Side-chain changes in a minibinder against an acyl-CoA thioesterase

The target is an acyl-CoA thioesterase from Actinomycetota: MDSPFRHRFRVRYAECDPQGVVFNAHYLAYADVVMTELWRQGVPGGYPAMIDAGADMVVAEANLRFRSSARFDDELDAQLAVTRLGTTGMTTLIRLLSDGELVCEIDLRHVFVAADGSGKVPIPDPVRNGLEPHLAEPATDAVSS

The starting minibinder is: SRDLRRLAEFLIEVEKAQRASPPEYVEAENGSTALTLPDGRLIVEVDGYRFLVDMSDESLNIKNIS

The two are predicted to dock like this:
Amino acid sequence: MDSPFRHRFRVRYAECDPQGVVFNAHYLAYADVVMTELWRQGVPGGYPAMIDAGADMVVAEANLRFRSSARFDDELDAQLAVTRLGTTGMTTLIRLLSDGELVCEIDLRHVFVAADGSGKVPIPDPVRNGLEPHLAEPATDAVSS
Amino acid sequence: SRDLRRLAEFLIEVEKAQRASPPEYVEAENGSTALTLPDGRLIVEVDGYRFLVDMSDESLNIKNIS
Repeated sequence: MDSPFRHRFRVRYAECDPQGVVFNAHYLAYADVVMTELWRQGVPGGYPAMIDAGADMVVAEANLRFRSSARFDDELDAQLAVTRLGTTGMTTLIRLLSDGELVCEIDLRHVFVAADGSGKVPIPDPVRNGLEPHLAEPATDAVSS
Repeated sequence: SRDLRRLAEFLIEVEKAQRASPPEYVEAENGSTALTLPDGRLIVEVDGYRFLVDMSDESLNIKNIS
């Protein structure tokens, strides 16, 4: 069992303040990049194909914890675990590491919706199939939540 | 997702603005807005969605309140 989805990328100058430190809010943009890459690799046709088939996602909640700072030209190793797959919702935990050191932890909660805005929809089968290999054991995500 | 990307892009603008001269209200060209509440949290509107946002040096917490 290899639960985490992994993606590596390098911090670019445009993402940093004048001291070369990544803006805190930019870690949310990194989360989007990692999620998009997960779809590209795990869902036929990627995120655009899900949209074209009539489904989209809405962020219900995001919680980021900043453990250390990343700087210009650092390589970030992203590790994404799907922590829950429900009928219309999902949660993910993304850990961003630089040279083995934890930089940021990102908890996301998404709800699947019709792309036309008409309401919640079940997670599409092709998407569920692509996410299931990354479903983590439930040790840290209580069912009551 | 489109809302996550747009939210991130706008919050980067908010963070930059707060470092320069922390305003009570921010409005981007695309119509996104942030209003600073008395307790320091933000009411953020991006792409038709409304969020309660708590930004600090230690964390960023976002809840959709649409």

All structures here are computed rather than measured, as is every verdict on whether a change strengthens binding, weakens it or leaves it alone.

1. What happens when the binder takes Lys16Arg/Leu60Lys? The mutant ranks lower, and the starting design remains the running best. In the binder's first helix, Lys16 rests against target Phe23, whereas arginine hydrogen-bonds to the backbone of target Ala14. Binder Glu15 also loses its hold on target Asn24, and binder Arg19 its salt bridge to target Asp17. In the fifth strand, Lys60 keeps leucine's contacts with target Leu64 and Phe66 but brings a charge to those hydrophobic side chains. Either change could be responsible.

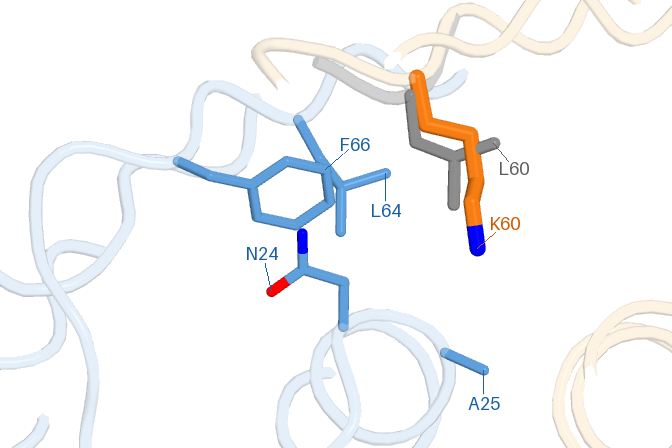
Leu60Lys, with the old side chain in gray, the new one in orange, and target Asn24, Ala25, Leu64 and Phe66 in blue. Here and below, any dashes link polar atoms that lie close in one sampled model; the text follows the consensus of the predictions, so the two can differ.

2. How does Leu4Met, in the first helix, fare? Predicted binding is about the same, so leucine stays. Leu4 nestles among target Leu28, Asp32, Val59 and Leu108, and the longer, more flexible methionine trades Val59 for target Ala31 and His110. Elsewhere, binder Phe51 reaches target Val59, while binder Ile62 leaves target Leu28. The site seems to accept either hydrophobic shape.

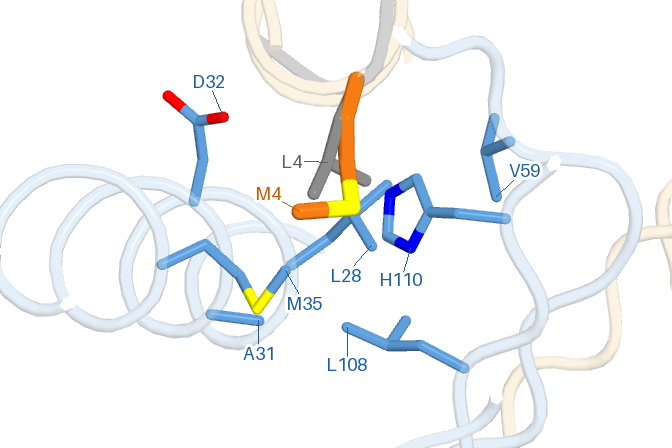
Leu4Met among target Leu28, Ala31, Asp32, Val59, Leu108 and His110.

3. What does Asn64Asp do in the fifth strand? It ranks about level with the running best and is not kept. The Asn64 side chain hydrogen-bonds to the backbone of target Val59, and aspartate, which has no amide to act as donor, loses that bond. The backbone pairing and packing with target Ala60 survive, which suggests that the side-chain bond contributes little.

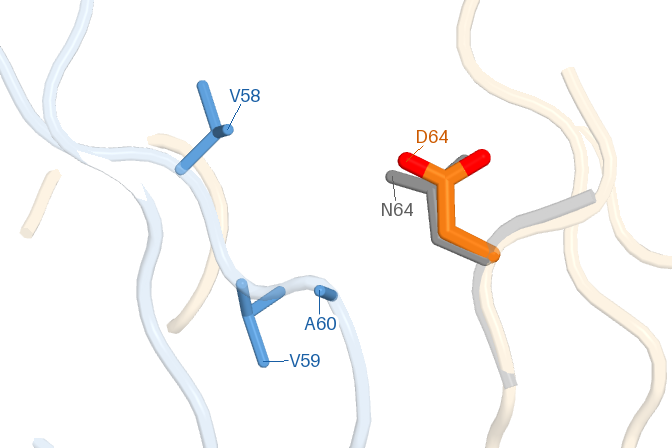
Asn64Asp beside target Val58, Val59 and Ala60.

4. Where does Leu60Asn rank? Lower, so the binder retains its leucine. Asparagine preserves the backbone hydrogen bond to target Leu64 and still touches both that residue and target Phe66. Farther along the strand, binder Asn61 loses its hydrogen bond to target Asn63, and binder Ile62 its contact with target Leu28. Although close to leucine in size, a polar amide is probably a poor cover for this hydrophobic patch.

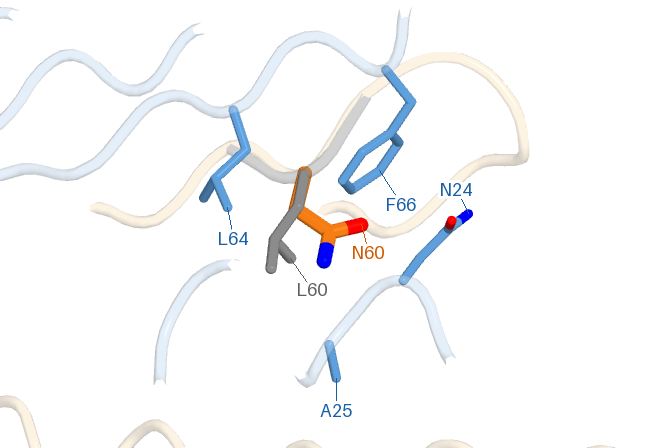
Leu60Asn with target Asn24, Ala25, Leu64 and Phe66.

5. What about Ser1Ala, at the binder's amino terminus? Predicted affinity hardly moves, and serine remains. Ser1 lies against target Met57 and hydrogen-bonds through its backbone to target Asp32, while alanine shifts both packing and backbone bonding to target Tyr47. Neither arrangement uses a hydroxyl for its hydrogen bond, which may be why removing it costs so little.

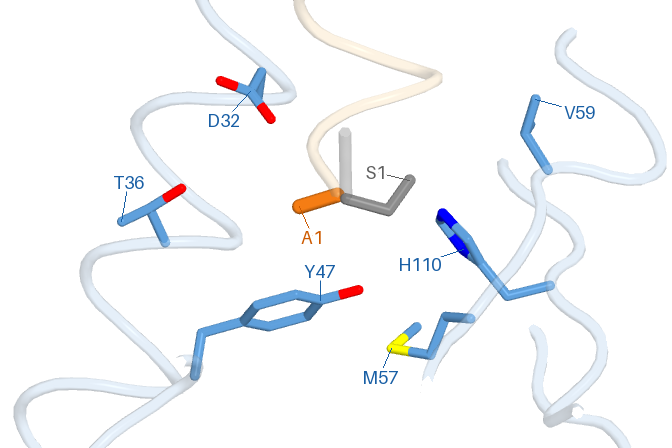
Ser1Ala near target Asp32, Tyr47, Met57 and Val59.

6. How does the binder respond to Leu60Gly? The mutant underperforms in silico and is set aside. Glycine keeps the backbone bond to target Leu64 but has no side chain to lay across target Leu64 and Phe66. Binder Met55 now touches target Ala25 and Phe66, evidently without making up the loss. Taken with the asparagine result, this suggests that position 60 needs a hydrophobic side chain as well as strand pairing.

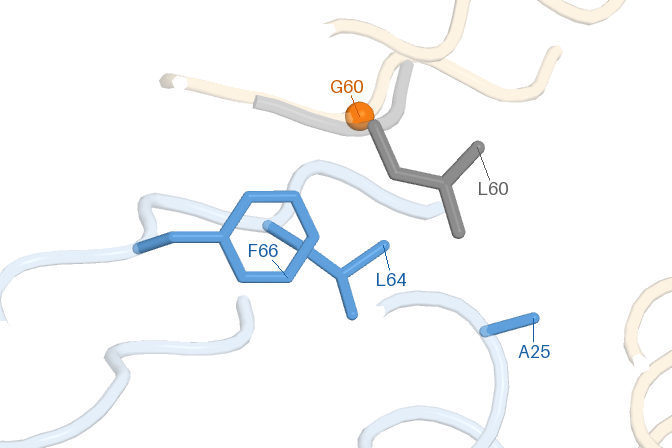
Leu60Gly with target Ala25, Leu64 and Phe66.

7. What would you expect from Arg19Pro, in the first helix? Predicted binding is stronger, and this mutant becomes the running best. Arg19 forms a salt bridge with target Asp17 and leans on target Phe23, whereas proline makes no lasting contact with the target. The bond from binder Asn61 to target Asn63 disappears too. The contacts do not explain the gain, particularly as proline often disturbs helices, but the salt bridge appears dispensable.

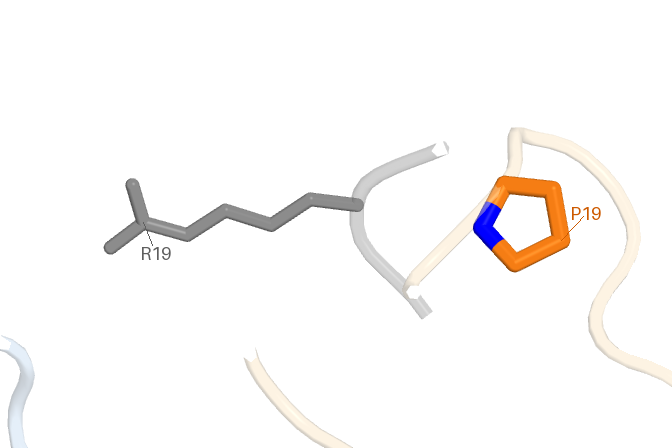
Arg19Pro, with the old binder laid onto the new pose and no target residue near enough to draw.

8. What comes of Asp3Leu/Pro22Asn? The mutant ranks higher, and both changes join the running best. In the first helix, Leu3 gives up aspartate's hydrogen bond to the backbone of target Val59 but stays against target Val58 and Val59. Loop position 22 has no persistent target contact before or after. Binder Phe51 now meets target Val59, binder Asn61 regains its bond to target Asn63, and binder Ser1 shifts from target Met57 to Tyr47. Leucine plausibly suits the valines better than a carboxylate does, though neither change is tested alone.

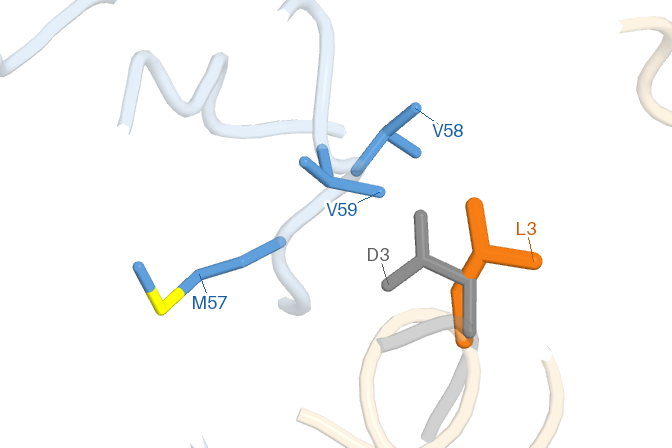
Asp3Leu beside target Met57, Val58 and Val59.

9. How does Asp57Pro, in the loop before the fifth strand, compare? It performs about equally in silico and is not carried forward. Both residues only graze target Asn24 and Phe66, so the side chain probably has little at stake. Hydrogen bonds from the backbone of binder Arg2 to target Tyr47 and from binder Asn61 to target Asn63 vanish at no evident cost.

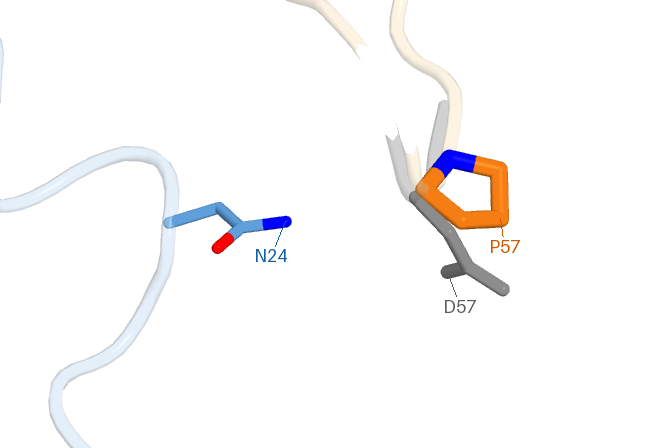
Asp57Pro near target Asn24.

10. What follows from Pro19His, back in the first helix? Predicted affinity is higher, making this the new running best. Where proline has no stable contact, histidine settles against target Phe23. Its ring is a reasonable partner for an aromatic side chain, and it restores the backbone amide hydrogen that proline lacks. Arginine also offers that hydrogen and touches Phe23, yet ranks below proline, so the advantage may lie in histidine's compact, largely neutral ring.

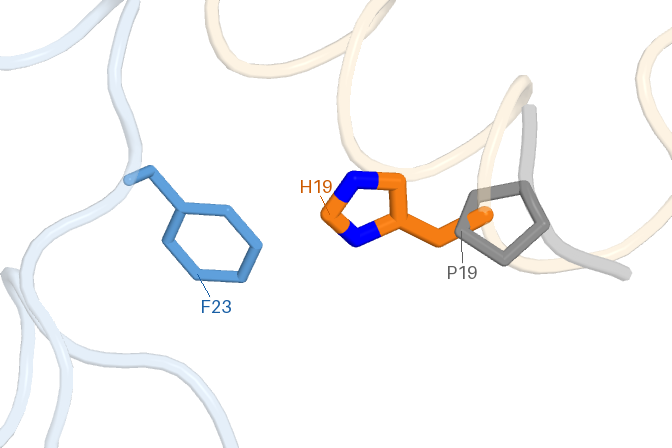
Pro19His beside target Phe23.

11. What is the effect of Phe51Trp, in the fourth strand? The ranking is essentially unchanged, and phenylalanine stays. Both rings touch target Val59, and tryptophan also hydrogen-bonds to its backbone. Binder Asn64 meanwhile loses its own bond to that backbone, so the new interaction may simply replace the old.

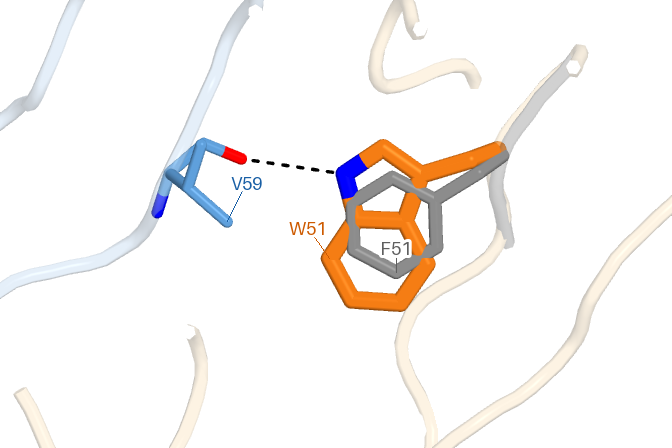
Phe51Trp beside target Val59.

12. Where does Asn61Asp, in the fifth strand, leave the design? Predicted binding is much as before, and the change is not adopted. In the running best, Asn61 only brushes target Ala62, Asn63 and Leu64, whereas aspartate hydrogen-bonds to Asn63. A bond between these positions comes and goes in earlier mutants without tracking their outcomes, so it is probably worth little.

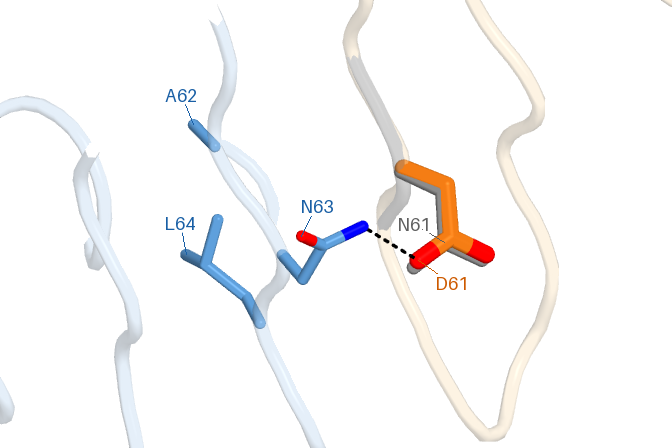
Asn61Asp alongside target Ala62, Asn63 and Leu64.

13. And how does Asn64Leu do? It ranks alongside the running best, which keeps its asparagine. Leucine cannot make the side-chain hydrogen bond to the backbone of target Val59, but it maintains the backbone pairing and packing with target Ala60. With amide, acidic and hydrophobic residues all faring alike, this position seems to work mainly through its backbone.

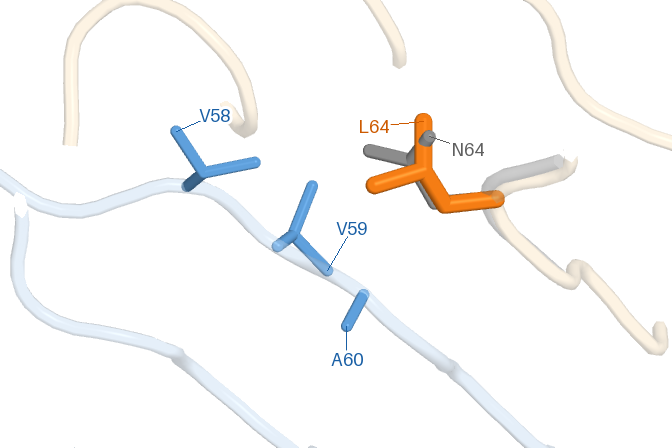
Asn64Leu beside target Val58, Val59 and Ala60.

14. What does Tyr49Trp bring to the fourth strand? Predicted affinity is similar, so tyrosine is retained. Each aromatic side chain lies against target Val58, and the larger ring system finds no additional partner. Tyrosine presumably already covers what this small hydrophobic side chain offers.

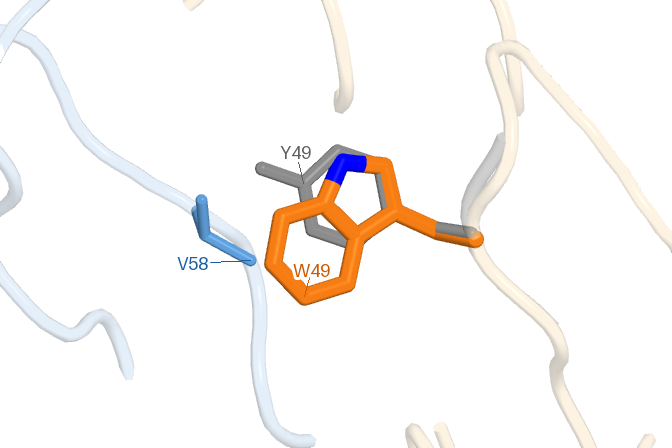
Tyr49Trp beside target Val58.

15. What happens with Glu58Ile, in the loop leading to the fifth strand? The mutant holds about even in silico and is not taken up. Glutamate and isoleucine make the same backbone-to-backbone hydrogen bond with target Phe66. Since a charged side chain can give way to a branched hydrophobic one, the backbone is likely what counts here.

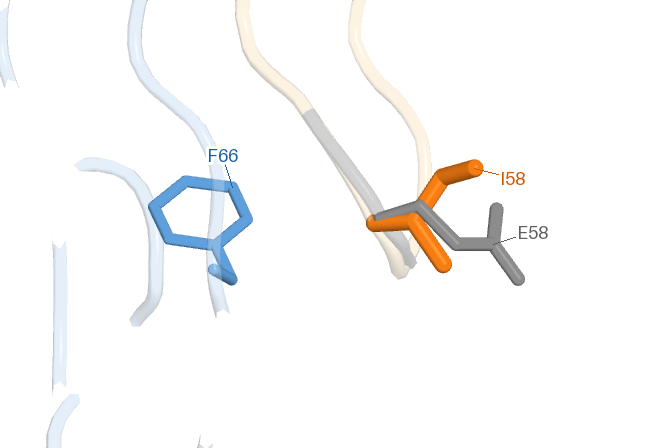
Glu58Ile beside target Phe66.

16. How does Phe51Leu turn out? Predicted binding stays about the same, and the running best stands. The smaller leucine no longer holds contact with target Val59. Binder Leu4 also parts from that valine, and binder Leu3 from target Val58. The contacts do not explain why these losses are tolerated, but an aromatic ring at position 51 appears optional.

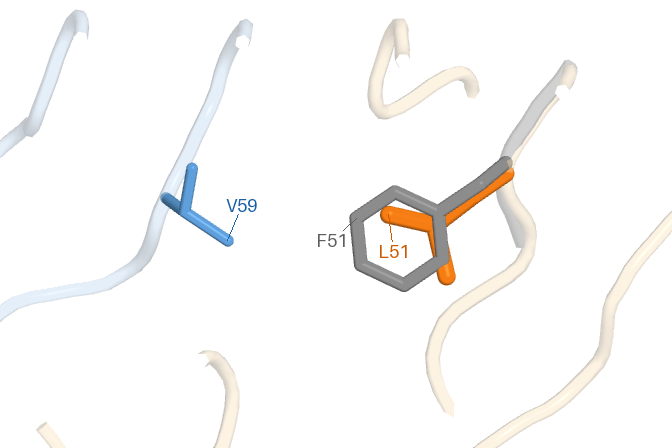
Phe51Leu near target Val59.

17. What would you predict for Ile12Thr, in the first helix? It ranks about the same, leaving isoleucine in place. Ile12 sits against target Ala25 and His26. Threonine instead touches target Phe23 and hydrogen-bonds to the backbone of His26, while binder Leu60 picks up the contact with Ala25. These new interactions may offset the lost hydrophobic packing.

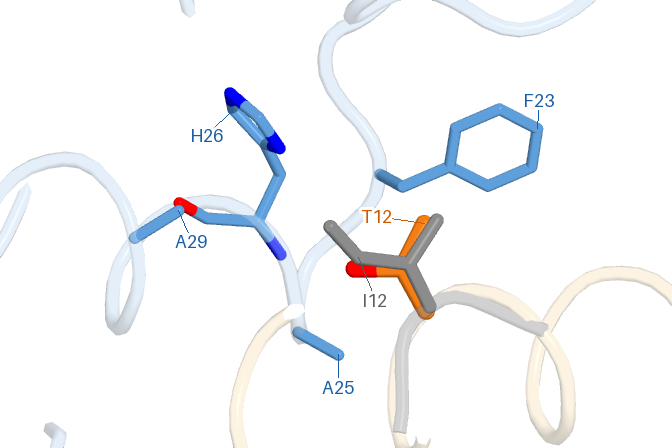
Ile12Thr among target Phe23, Ala25, His26 and Ala29.

18. What does Glu58Asp do in its loop? Predicted affinity is practically unchanged, and glutamate stays. Aspartate carries the same charge on a shorter side chain and preserves the backbone bond with target Phe66. As with isoleucine, the result points to an interaction that depends little on the side chain.

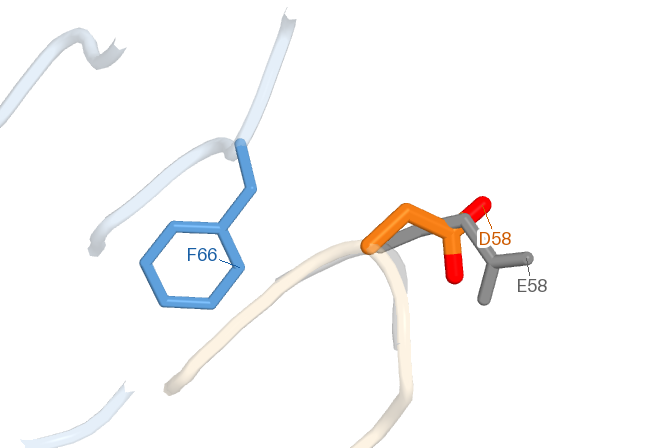
Glu58Asp beside target Phe66.

The best design overall carries Asp3Leu/Arg19His/Pro22Asn, ranks far higher than the start and has a confidently predicted interface. Its sequence is: SRLLRRLAEFLIEVEKAQHASNPEYVEAENGSTALTLPDGRLIVEVDGYRFLVDMSDESLNIKNIS

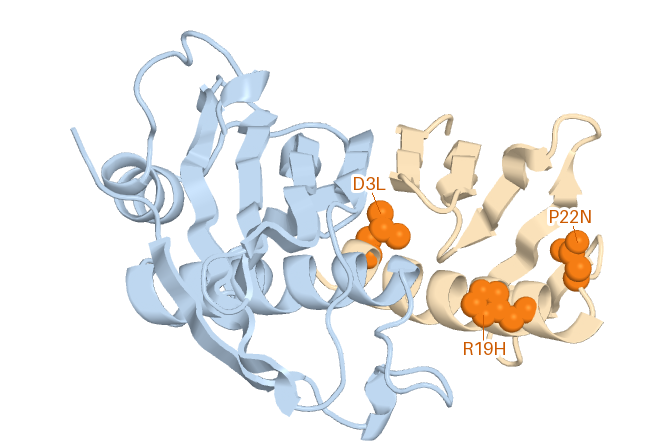
The whole final complex, with the target in pale blue, the binder in pale orange and the side chains that differ from the start as orange spheres.

So what does this target want from a binder? The predictions favor a helix with a largely hydrophobic face, together with a strand that pairs with the target's own. On the helix, Leu3 covers target Val58 and Val59, although its benefit is seen only together with Pro22Asn. Binder Leu4, Leu7 and Ala8 gather around target Leu28, with methionine also acceptable at position 4. Isoleucine or threonine serves at position 12, and binder Glu15 hydrogen-bonds to the backbone of target Asn24 and Ala25. At position 19, histidine against target Phe23 is preferred to proline, and both are preferred to arginine.

Along the strand and the loop before it, binder positions 58, 60, 62 and 64 pair through their backbones with target Phe66, Leu64, Ala62 and Ala60, respectively. Positions 58 and 64 accept varied side chains. Nearby, either tyrosine or tryptophan suits binder position 49, and position 51 takes any of the hydrophobic residues tried. Position 60 is more demanding: the predictions favor leucine against target Leu64 and Phe66, and argue for avoiding asparagine, glycine and probably lysine. Keeping that patch under a hydrophobic side chain appears to matter more for predicted binding than adding a side-chain hydrogen bond.